# A helical minibinder against a Copia-like retrotransposon protein

The surface this binder covers is mostly helical, a stretch of exposed hydrophobic side chains with charged residues along its borders and a loop at one end. It belongs to a retrotransposon Copia-like N-terminal domain-containing protein from commelinids.

Target sequence: MADQKKTVEISPSYKLSSSDNPGTPLVSYSLTGSNYSTWARAMKNALQAKNKLGFVDGTLKKPDTSAPEASHWTICNSMVIAWIFNSLDKSLQGSVAYAEDAKAMWDDLKDRFSQGNAPRVFPLKIELSLLRQEGLSVASYYTKLKTLWDELDDYSGTPACTCAAARDYVKKKETEKLYQFLMGLNAETFGTVRSQILNSDPLPTLSKAYSMVTQEERQ

Starting binder: MSEEKQEKMRRFLRRQMRVYKAVAGGDPEQRERVKETMREYLEIFKSLGADEELFKEFEEEIER

The structures and all verdicts on binding come from calculation, not measurement.

The 64-residue binder uses its first two helices. On helix 1, F12 lies against target Y179, Q180 and M183, while R15 forms a salt bridge with target E176. On helix 2, Y41, I44 and F45 gather around target M183, and E40 pairs with target R132. Each round is compared with the parent sequence, meaning the best design so far.

## Round 1: V23A and L48V

Together, V23A and L48V are predicted to be beneficial. On helix 2, L48 meets only target L198, whereas the shorter valine sits against S195, L198 and N199. On helix 1, alanine at 23 gives up most of the contact with target I126. Binder Y41 also gains a hydrogen bond to the backbone of target S129. Smaller side chains may let the helices settle closer, though neither substitution is tested alone. Both enter the parent sequence.

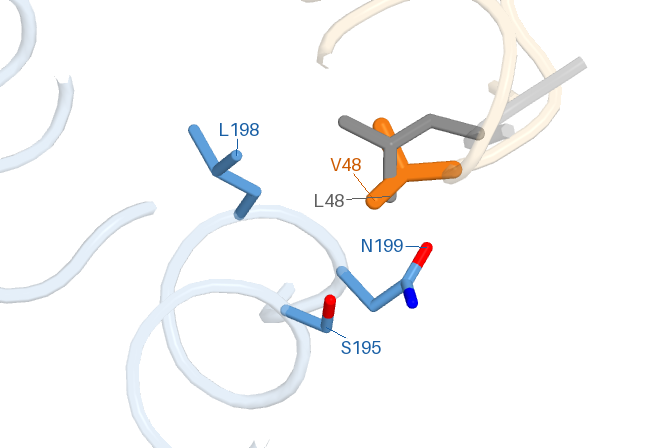
L48V beside target S195, L198 and N199, with the old side chain gray, the new one orange and target residues blue. The close-ups each come from a single predicted structure, whose polar contacts are dashed; some don't hold up in repeat predictions, and the text doesn't count them.

## Round 2: K8N, V34H and I44E

The variant with K8N, V34H and I44E ranks lower and is dropped. On helix 2, E44 gains a salt bridge to target R194 and a hydrogen bond to S195, and on helix 1, N8 reaches target Y179. However, H34 only grazes target L130, where valine rested, and binder Q30 leaves target I126. The new polar bonds may not repay the lost packing and the cost of placing a carboxylate beside hydrophobic residues.

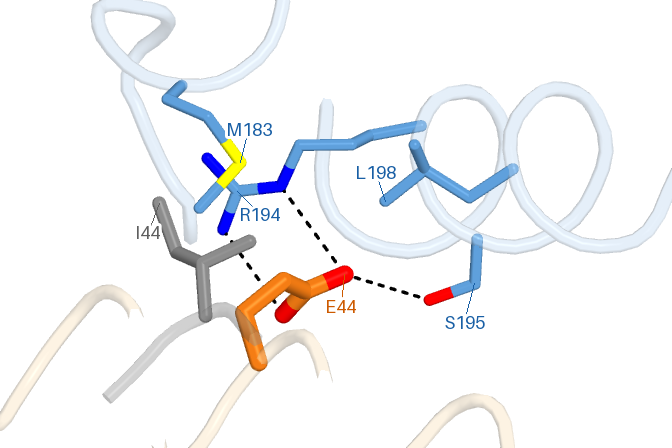
I44E with target M183, R194, S195 and L198.

## Round 3: K5M, V34L and Y41H

The calculation favors K5M, V34L and Y41H, and all three are carried forward. Early in helix 1, K5 hydrogen-bonds to the target backbone at L198, N199 and S200; methionine instead lies against D201 and L203 in the target loop. L34 keeps a hydrophobic contact with target L130. H41 stays on target M183 but loses tyrosine's bond to S129, while binder T37 gains one to target R132. Better nonpolar fit may contribute, but the credit cannot be divided.

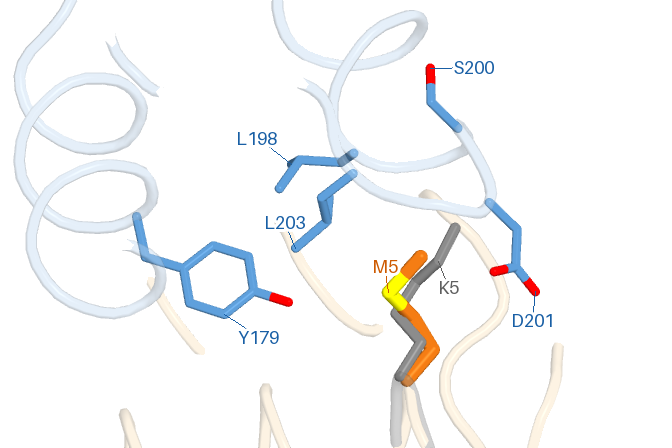
K5M near target L198, S200, D201 and L203, with the old binder overlaid on the new pose.

## Round 4: M1L and R18Q

M1L with R18Q is predicted to be neutral, so the parent sequence stays. The binder's first residue only brushes target N199 in either form. On helix 1, R18 has no lasting partner, and glutamine just reaches target D111 and R112. Both positions appear peripheral.

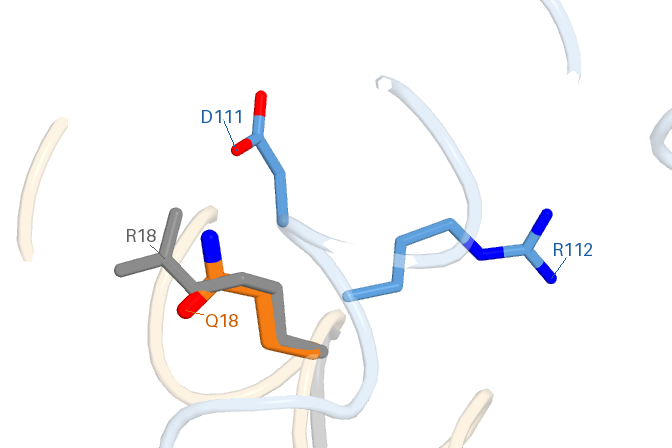
R18Q near target D111 and R112, with the old binder overlaid on the new pose.

## Round 5: A23K and F45Q

A23K and F45Q are computed to be strongly unfavorable. The variant cannot be placed reliably, so only the old contacts offer clues. Glutamine removes an aromatic ring from target Y179 and M183, and lysine brings bulk and charge near target F122 and I126. Either could spoil a hydrophobic patch.

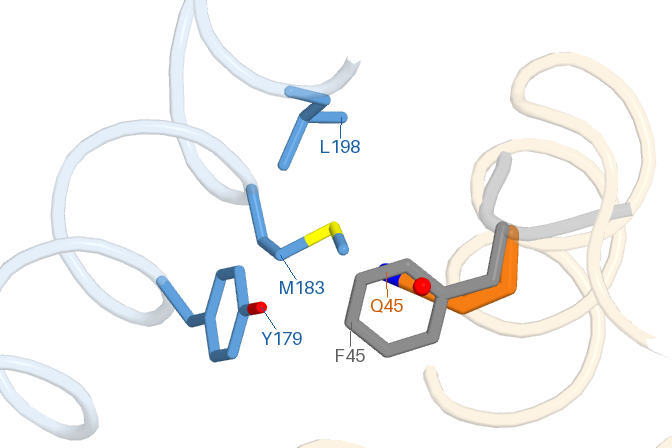
F45Q overlaid on the earlier pose, with target Y179, M183 and L198.

## Round 6: M1F, R11L and F45Y

Combining M1F, R11L and F45Y gives a much poorer predicted binder. F1 settles on target N199, which binder V48 no longer contacts. On helix 1, L11 removes a positive charge near target K172, but loses that contact altogether. Y45 keeps target M183 and loses Y179, suggesting that even an added hydroxyl fits poorly here, although the other substitutions may share the cost.

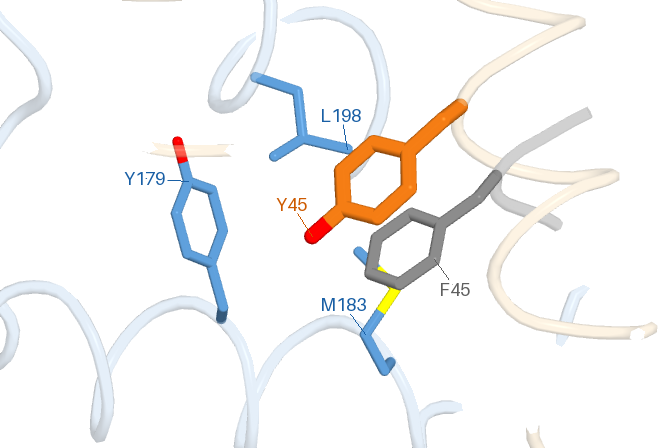
F45Y with target Y179, M183 and L198.

## Round 7: M5K, K8S and Q30L

With M5K, K8S and Q30L, the ranking is essentially unchanged, and none is kept. K5 recovers its hydrogen bonds to the target backbone. S8 exchanges packing against target T175 and Y179 for a hydrogen bond to Y179, and L30 on helix 2 meets target I126 as glutamine did. Polar bonding and packing seem roughly interchangeable near the start of helix 1.

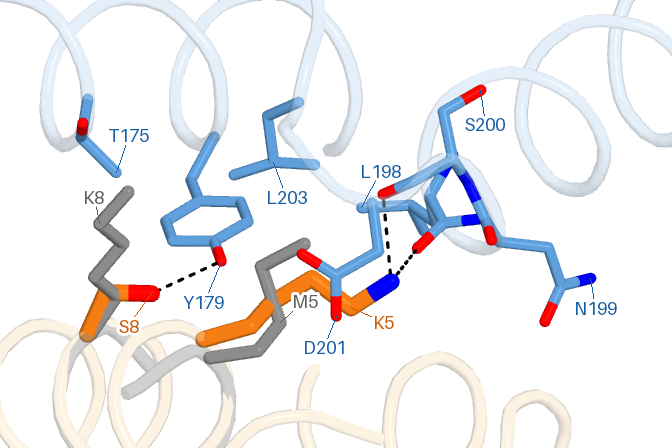
M5K and K8S near target T175, Y179, L198, N199 and S200, with the old binder overlaid on the new pose.

## Round 8: M9L, R11Q and V48A

M9L, R11Q and V48A are disfavored by the calculation. L9 preserves the helix 1 contact with target Y179, but Q11 leaves target K172, and binder F45 shifts from target Y179 to L198. A48 retains target L198 and hydrogen-bonds through its backbone to N199, yet loses valine's packing against S195 and N199. Alanine may be too small to fill this spot.

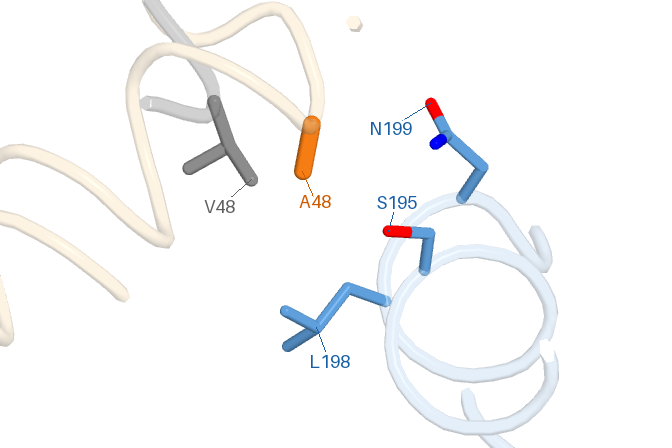
V48A with target S195, L198 and N199.

## Round 9: K8S and R15L

The pair K8S and R15L ranks level with the parent sequence, which is retained. S8 again hydrogen-bonds to target Y179. L15 loses the salt bridge to target E176 but still leans against that residue. The charge pair therefore looks dispensable, perhaps because exposed salt bridges compete with water.

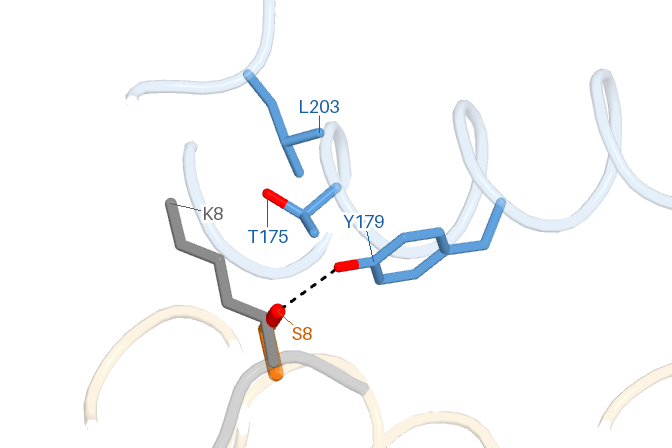
K8S with target T175, Y179 and L203.

## Round 10: A23M and R33M

A23M plus R33M is predicted to be highly deleterious. The binder adopts a different pose: M23 lies against target D20, P22 and M79, and M33 on helix 2 abandons target L130 to skim target N21 and T24. As in round 5, a long side chain at 23 may not fit the original site, though losing R33 could also matter.

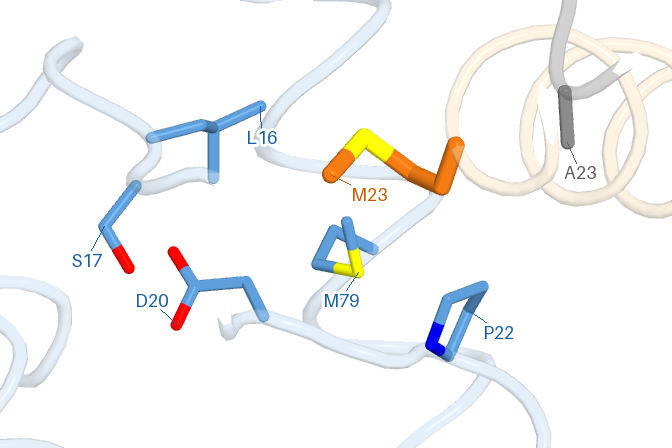
A23M near target D20, P22 and M79, with the old binder overlaid on the new pose.

## Round 11: R18Q, T37S and I44L

The design carrying R18Q, T37S and I44L ranks far lower. No dependable complex emerges. R18Q is tolerated in round 4, so suspicion falls on helix 2, where T37 hydrogen-bonds to target R132 and I44 rests on target M183 and R194. Both substitutions remove beta branching, but the contacts do not explain so large an effect.

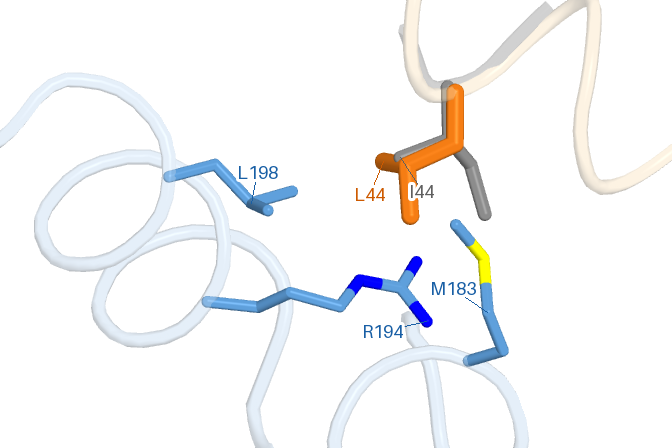
I44L with target M183, R194 and L198.

## Round 12: F12K and E40V

The calculation strongly disfavors F12K with E40V. It leaves the binder's position uncertain. Lysine puts a charge where the F12 ring covered target Y179, Q180 and M183, and valine cannot keep the salt bridge to target R132. Losing the central ring is a plausible cause, but the two effects are not separated.

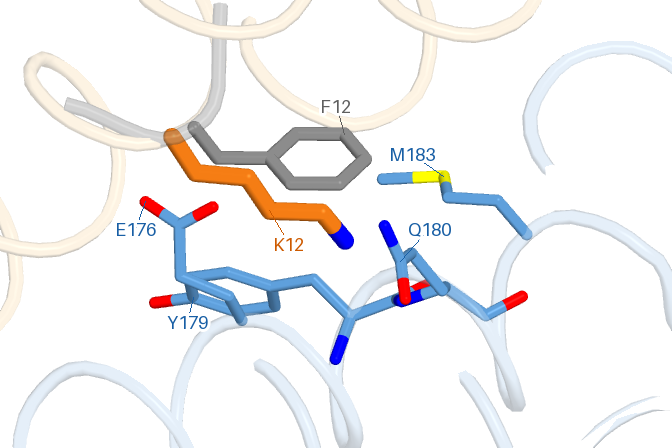
F12K overlaid on the earlier pose, with target E176, Y179, Q180 and M183.

## Round 13: Q16R, I44T and E57P

Q16R, I44T and E57P are computed to be neutral and are not adopted. On helix 1, R16 maintains the hydrogen bond to target S129. T44, beta-branched like isoleucine, keeps target M183 and R194, hinting that shape matters here. Position 57, on helix 3, makes no sustained target contact as either residue.

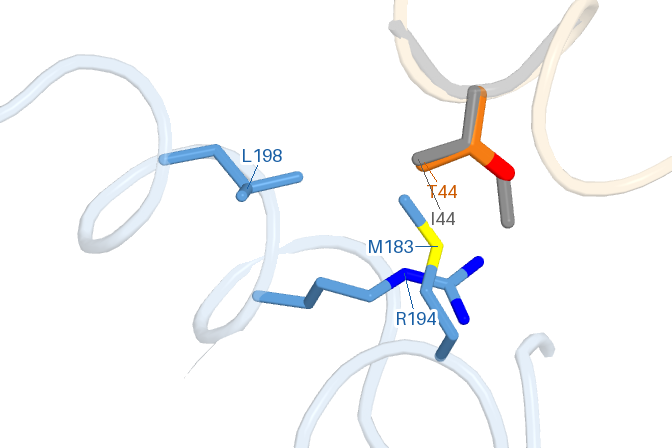
I44T with target M183, R194 and L198.

## Round 14: M5K, K8S and R18A

Introducing M5K, K8S and R18A makes little predicted difference, and the parent sequence stands. K5 bonds to the backbone of target L198 and S200, and S8 to target Y179, much as in round 7. A18, like arginine, finds no stable partner.

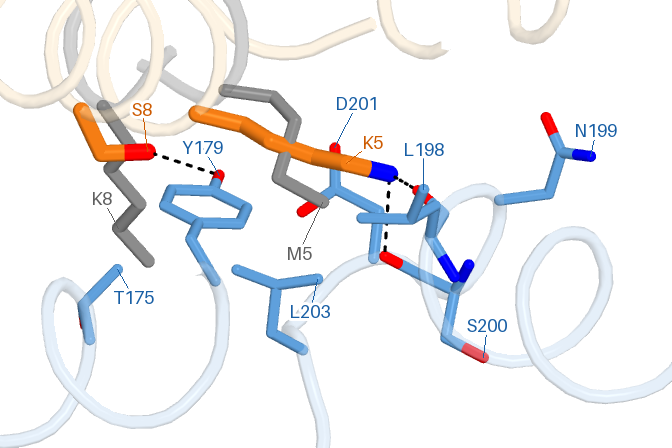
M5K and K8S with target Y179, L198, S200 and L203.

## Round 15: R33H, L34P and V48M

R33H, L34P and V48M yield a far poorer predicted binder. There is no trustworthy pose to inspect. In the parent sequence, R33 and L34 both cover target L130, and proline probably distorts helix 2 there. Methionine may also crowd the space that valine occupies against target S195, L198 and N199.

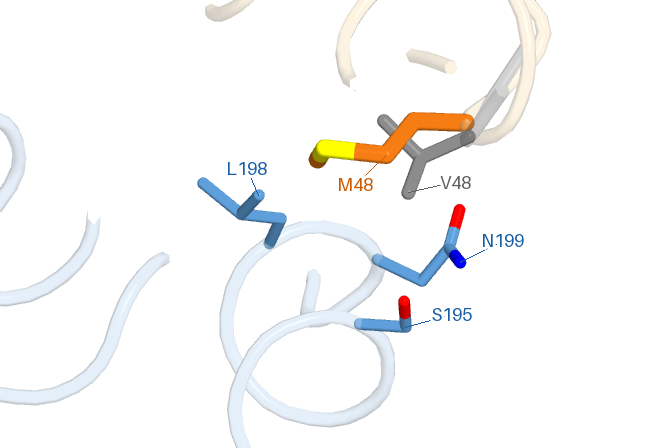
V48M overlaid on the earlier pose, with target S195, L198 and N199.

## The final design: K5M, V23A, V34L, Y41H and L48V

The best design is that of round 3, which includes the round 1 substitutions. It ranks far above the start, and its interface is predicted with confidence.

Final binder: MSEEMQEKMRRFLRRQMRVYKAAAGGDPEQRERLKETMREHLEIFKSVGADEELFKEFEEEIER

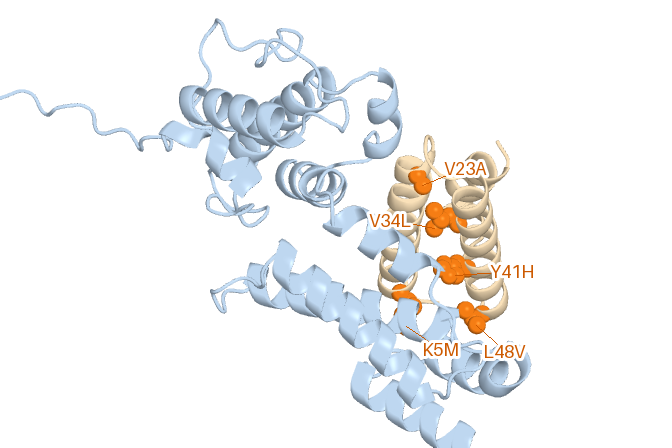
The final complex, with the target pale blue, the binder pale orange and side chains that differ from the start as orange spheres.

## What this target wants

The predictions favor a hydrophobic center over target Y179 and M183, supplied by binder F12 and F45, with H41 and a beta-branched residue at 44 alongside. Around it, they favor leucine at 34 against target L130, valine at 48 against target L198, and a small residue at 23. Binder T37 and E40 provide polar partners for target R132. R11 may be worth keeping despite nearby target K172, since both variants that replace it rank lower. Binder positions 5, 8, 15, 16 and 30 accept alternatives that preserve contact.

The calculation disfavors designs with more polar residues at 12 or 45, long side chains at 23, histidine or proline at 34, and alanine or methionine at 48. Because every round combines substitutions, these preferences for single positions remain inferences.